Q: The target is an FeS cluster biogenesis domain-containing protein from Floricoccus.

Target sequence: MYLEIDENVQNKINNLKGNKDGKLIFDTDDGAGPFSIAGTCSLGTHFRLLIVDPGFESDIYNGIMDSNIGQLPFKDYSRTYLSDKMKLSLENGKAVLKSDYENIDLSFEIKDFRNK

Starting binder: PPALSAKQRRIAEMLFAAARRRYPGAGYEEYRRRVAEYAKYFPPDEAREIMELFDEVYREWEREQ

A: All structures and outcomes here are computed predictions, not measurements.

Q: Arg21, in the binder's first helix, hydrogen-bonds to target Thr80 and lies against Arg79. Would p.Arg21Trp tighten or loosen the grip?

A: Tighten it, by prediction. Tryptophan rests on both residues, and removing the repulsion with Arg79 probably outweighs the lost hydrogen bond. This becomes the working design.

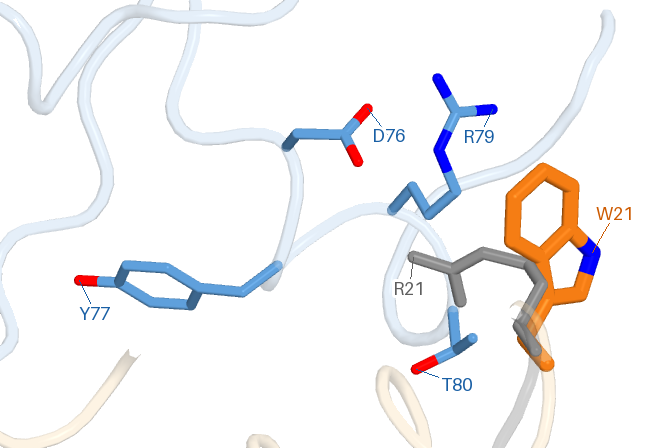
Binder p.Arg21Trp near target Arg79 and Thr80, with old side chains gray, new ones orange and target residues blue. Each close-up shows one of several predicted models, with close polar atoms joined by dashes; a bond that most other predictions lack is treated as absent in the text.

Q: Binder Leu4 has no steady contact, Lys7 bonds to target Asp30's backbone, and loop residue Phe42 covers Asp30–Ala32 and Tyr77. True or false: p.Leu4Ser+p.Lys7Ala+p.Phe42Trp weakens binding.

A: False; predicted binding improves, and all three stay. Ser4 and Ala7 only graze the target. Trp42 keeps phenylalanine's contacts and bonds to Asp30's backbone, a plausible but unisolated contribution.

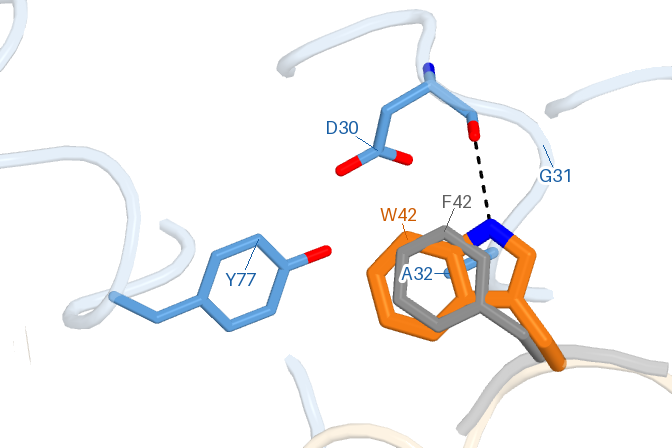
Binder p.Phe42Trp beside target Asp30–Ala32 and Tyr77.

Q: Binder Arg22 forms a salt bridge with target Asp76, near Arg79, and Trp42 holds the Asp30 loop. If I introduce p.Arg22Leu+p.Trp42His, does binding go down?

A: Yes, it is predicted to drop sharply, with no reliable docking. Leucine cannot form the bridge and histidine offers less surface; either could matter.

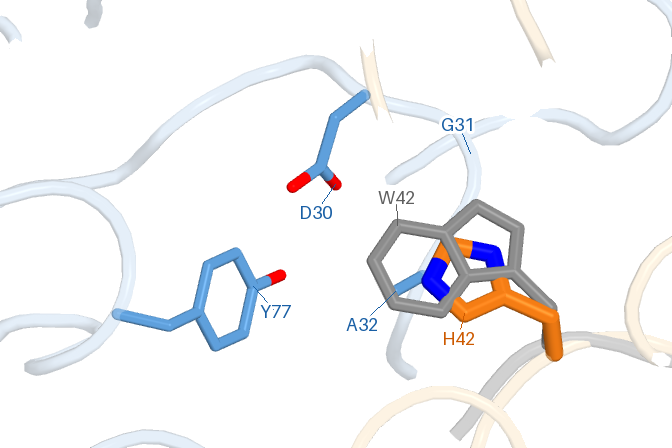
Binder p.Trp42His overlaid on the earlier pose, near target Asp30–Ala32 and Tyr77.

Q: In the binder's first helix, Ala17 touches target Thr80 and Ala18 touches Tyr77. Is p.Ala17Ser+p.Ala18Trp a weaker or stronger partner?

A: Stronger, the prediction suggests, so both are kept. Ser17 hydrogen-bonds to Thr80, while Trp18 lies against Tyr77 and bonds to Asp76. Binder Tyr38 gains a bond to target Asn62. Together these apparently outweigh losing Arg22's salt bridge.

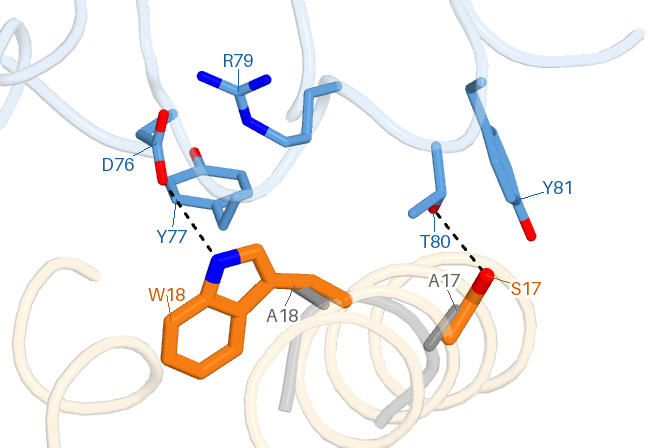
Binder p.Ala17Ser+p.Ala18Trp beside target Asp76, Tyr77 and Thr80.

Q: Binder Met14 nestles against target Tyr77, Ser78 and Tyr81. What would you expect from p.Met14Phe?

A: Probably much weaker binding, as no convincing complex emerges. A rigid ring may fit poorly where flexible methionine settles.

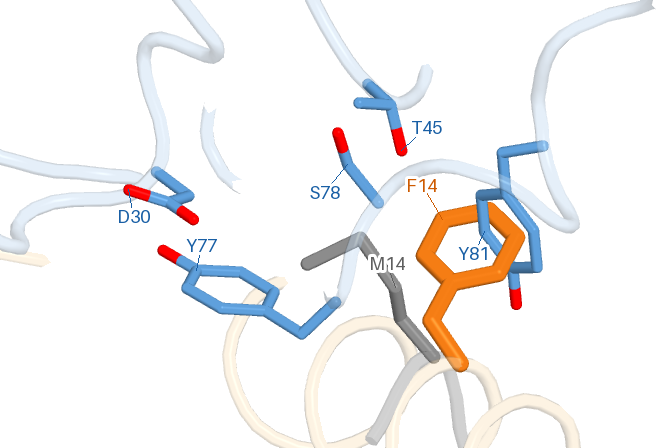
Binder p.Met14Phe overlaid on the earlier pose, near target Tyr77, Ser78 and Tyr81.

Q: Binder Ile11 brushes target Asp30, Met14 meets the Tyr77 helix, and Trp42 bonds to Asp30's backbone. Does p.Ile11Tyr+p.Met14Leu+p.Trp42Tyr improve binding?

A: No, it is a large predicted regression, with no dependable pose. Disturbing both main contact areas may be too much, though the blame cannot be divided.

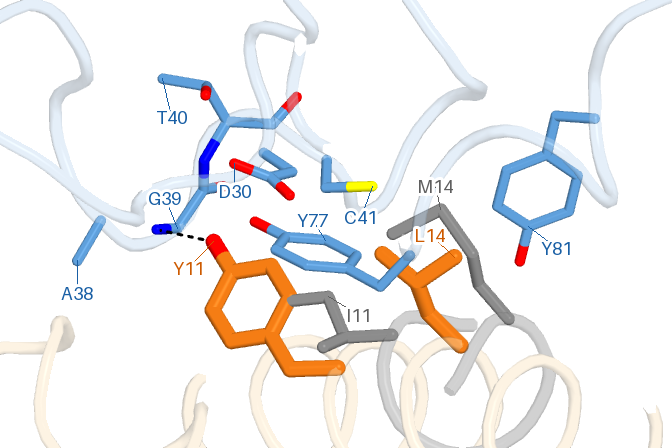
Binder p.Ile11Tyr+p.Met14Leu near target Asp30, Tyr77 and Tyr81.

Q: Binder Ala7 has no lasting contact, and Leu15 leans on target Tyr77. Would p.Ala7Ile+p.Leu15Lys tighten or loosen the grip?

A: Loosen it greatly, according to the model, which finds no trustworthy placement. Putting a charge into a hydrophobic contact is one possible cause.

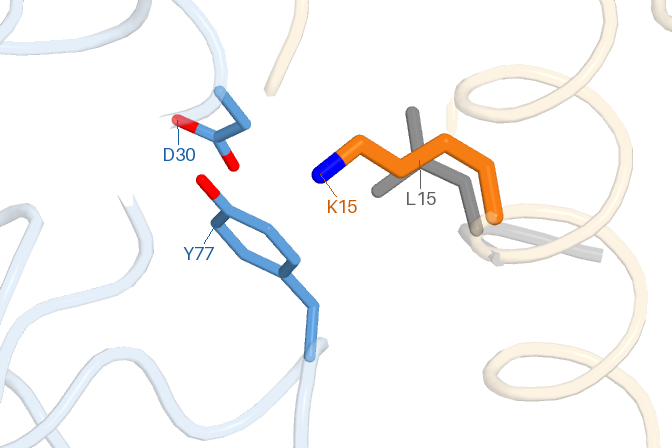
Binder p.Leu15Lys overlaid on the earlier pose, near target Asp30 and Tyr77.

Q: Binder Ser17 bonds to target Thr80; Trp18 bonds to Asp76 and covers Tyr77. True or false: with p.Ser17His+p.Trp18Val, the binder holds less well.

A: True, far less well in the prediction. His17 scarcely reaches Thr80, and Val18 keeps only Tyr77. Binder Met14 also leaves Ser78. Arg22's salt bridge returns, but seemingly cannot replace the lost bonds and ring surface.

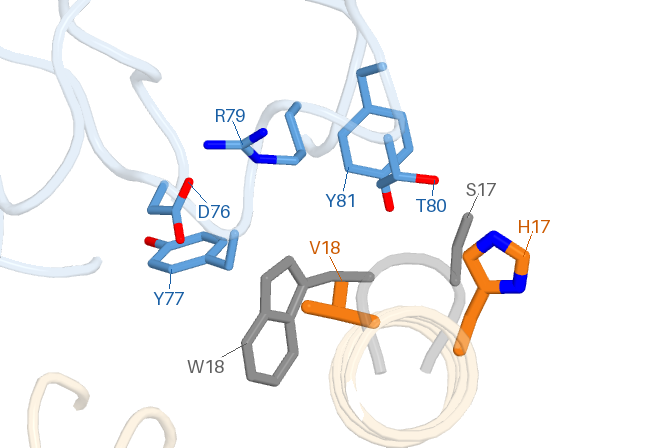
Binder p.Ser17His+p.Trp18Val beside target Asp76, Tyr77 and Thr80.

Q: Binder Leu15 and second-helix Tyr38 both touch target Tyr77, and Tyr38 bonds to Asn62. With p.Leu15Met+p.Tyr38His, does binding go down?

A: Yes, computed binding falls steeply and the docking is uncertain. Both mutations reshape the packing around Tyr77, which may demand a close fit.

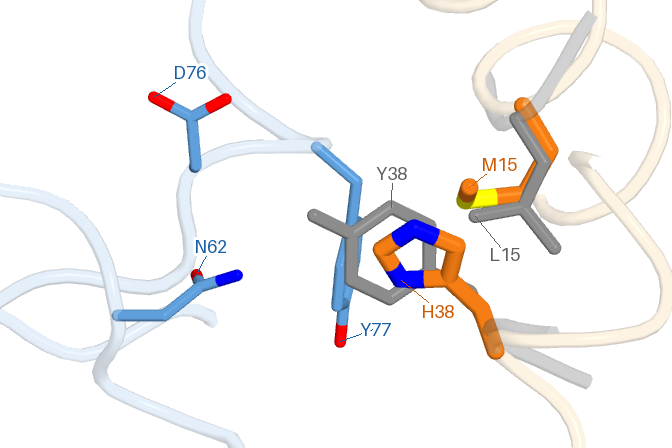
Binder p.Leu15Met+p.Tyr38His overlaid on the earlier pose, near target Asn62 and Tyr77.

Q: Binder Met14 contacts target Tyr77, Ser78 and Tyr81, and Trp21 covers Arg79 and Thr80. Is p.Met14Trp+p.Trp21Tyr a weaker or stronger partner?

A: Much weaker, as modelled. Trp14 reaches Thr28, Asp30 and Thr45 and holds Tyr81, but leaves Tyr77 and Ser78. Tyr21 and Ser17 lose their hold on Thr80. The extra bulk at 14 may displace the binder from the target helix.

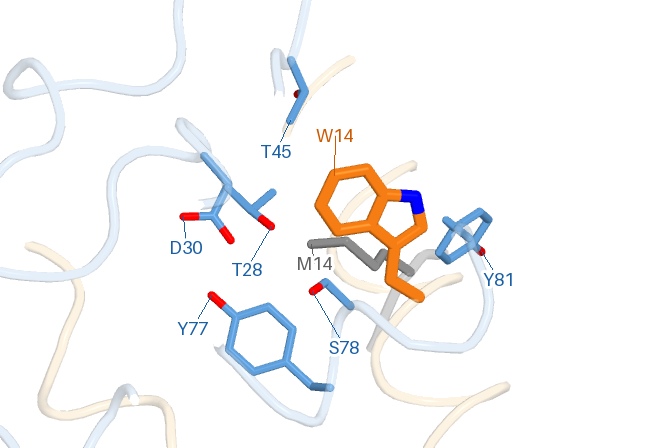
Binder p.Met14Trp among target Thr28, Asp30, Thr45, Tyr77 and Tyr81.

Q: Binder Ile11 only skims target Asp30, and second-helix Tyr41 rests on Asp59 and Ile60. What should p.Ile11Asn+p.Tyr41Leu do to binding?

A: Probably strengthen it, and both join the working design. Asn11 hydrogen-bonds to Asp30's backbone, and Leu41 touches Ile60 and Tyr77, though Trp18 loses its Asp76 bond. An amide plausibly suits exposed backbone, and leucine the hydrophobic patch, but their shares are unknown.

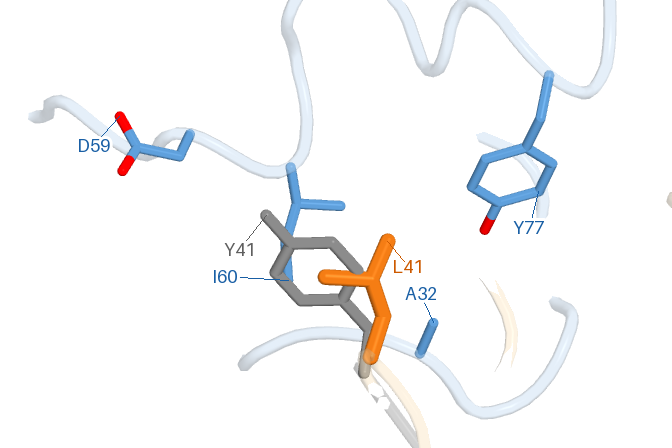
Binder p.Tyr41Leu near target Asp59, Ile60 and Tyr77.

Q: Binder Met14 now spans target Thr28, Asp30, Tyr77, Ser78 and Tyr81, and Leu41 bridges Ile60 and Tyr77. Is p.Met14Leu+p.Leu41Met an improvement?

A: No, a predicted regression. Leu14 loses Thr28, Asp30 and the backbone bond to Tyr81, perhaps because it is shorter and branched. Met41 keeps Ile60 but loses Tyr77.

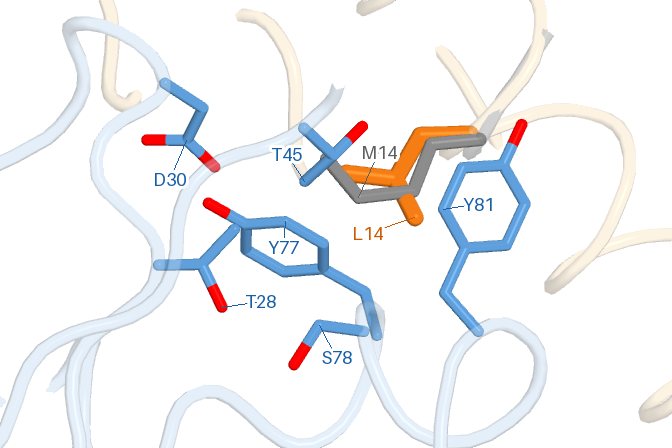
Binder p.Met14Leu among target Thr28, Asp30, Tyr77 and Tyr81.

Q: Binder Glu13 grazes target Tyr81, and Trp21 lies over Arg79 and Thr80. Would p.Glu13Ile+p.Trp21Arg tighten or loosen the grip?

A: Loosen it considerably, the model says. Ile13 still only grazes Tyr81, while Arg21 again brings positive charge near Arg79, the likelier cause. Ser17's Thr80 bond and Leu41's Tyr77 contact also disappear.

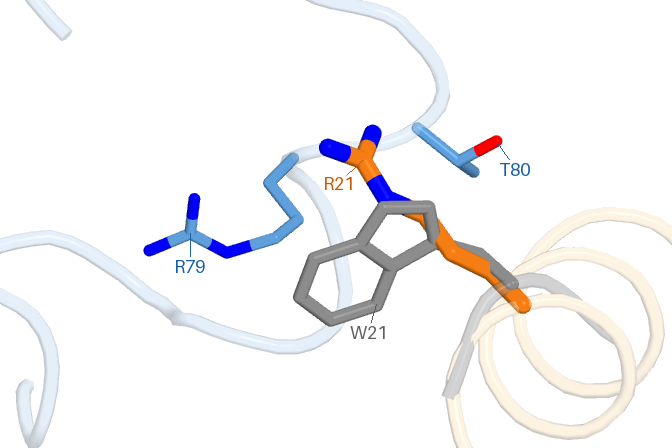
Binder p.Trp21Arg beside target Arg79 and Thr80.

Q: Binder Ala3, in the opening loop, touches target Ala38, Arg10 touches Gly44, and Tyr38 meets Asn62 and Tyr77. True or false: p.Ala3Lys+p.Arg10Tyr+p.Tyr38Phe weakens binding.

A: True, predicted binding declines. Lys3 gains a salt bridge to Asp29 and bonds to Ile37 and Ser42, and Tyr10 lies on Thr45 and Tyr81. Phe38, lacking the hydroxyl, loses Asn62. That loss may matter, but the contacts don't clearly explain the decline.

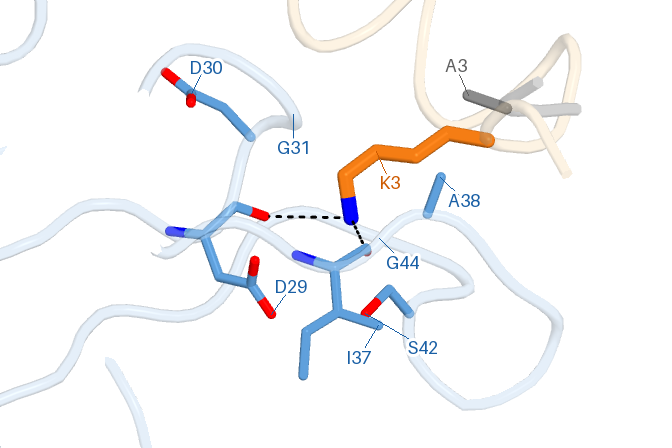
Binder p.Ala3Lys near target Asp29, Ile37 and Ser42.

Q: Binder Leu15 and Leu41 both press on target Tyr77, Leu41 also on Ile60. If I introduce p.Leu15Val+p.Leu41Val, does binding go down?

A: Yes, it is expected to plunge, and no credible pose remains. Valine is shorter and less comfortable in helices, so the packing around Tyr77 may loosen.

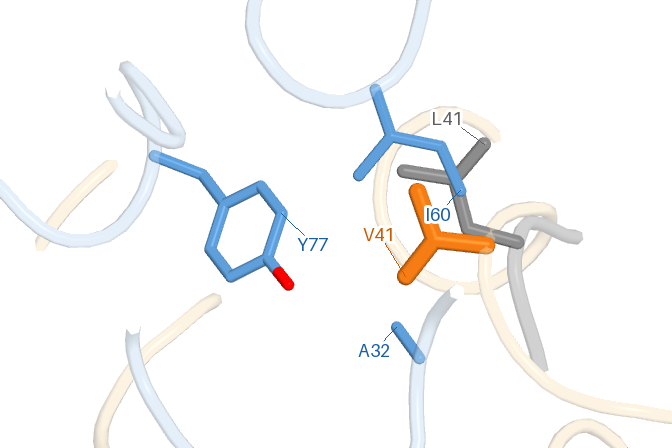
Binder p.Leu41Val overlaid on the earlier pose, near target Ile60 and Tyr77.

Q: Binder Met14 sits between target Asp30 and Tyr81, and Trp21 covers Arg79 and Thr80. Is p.Met14Gln+p.Trp21Met a weaker or stronger partner?

A: Far weaker, it appears from the prediction, with no settled placement. Glutamine puts polarity into a packed site and methionine lacks tryptophan's broad face; either could contribute.

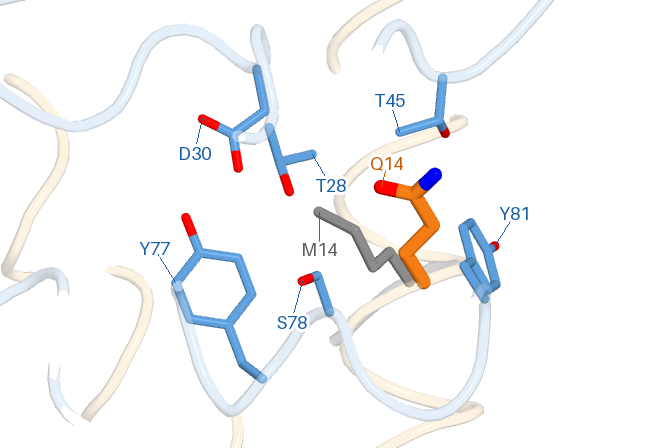
Binder p.Met14Gln overlaid on the earlier pose, near target Asp30, Tyr77 and Tyr81.

Q: Which design is best overall?

A: The working design, carrying p.Leu4Ser+p.Lys7Ala+p.Ile11Asn+p.Ala17Ser+p.Ala18Trp+p.Arg21Trp+p.Tyr41Leu+p.Phe42Trp. It is predicted to bind far better than the start, with a confidently modelled interface.

Final sequence: PPASSAAQRRNAEMLFSWARWRYPGAGYEEYRRRVAEYAKLWPPDEAREIMELFDEVYREWEREQ

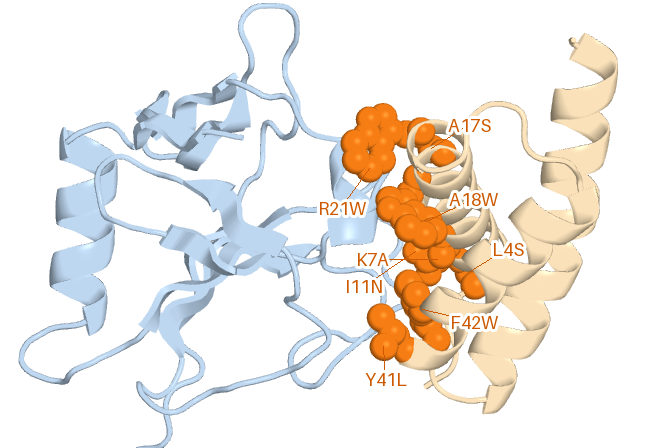
The final complex, with the target pale blue, the binder pale orange and changed side chains as orange spheres.

Q: What does this target want from a binder?

A: The predictions favor hydrophobic and aromatic side chains around target Tyr77, supplied by binder Met14, Leu15, Trp18, Tyr38, Leu41 and Trp42. Flexible, unbranched Met14 also reaches Asp30 and Tyr81, and Trp21 lays an uncharged face over Arg79 and Thr80. Hydrogen bonds complete the fit: binder Asn11 and Trp42 to Asp30's backbone, Ser17 to Thr80, and Tyr38 to Asn62.

They disfavor positive charge at binder position 21, replacing Met14, and smaller or charged side chains around Tyr77. Extra contacts from the opening loop guarantee no gain. Only p.Arg21Trp and p.Met14Phe appear alone, so the other preferences are inferred from combinations.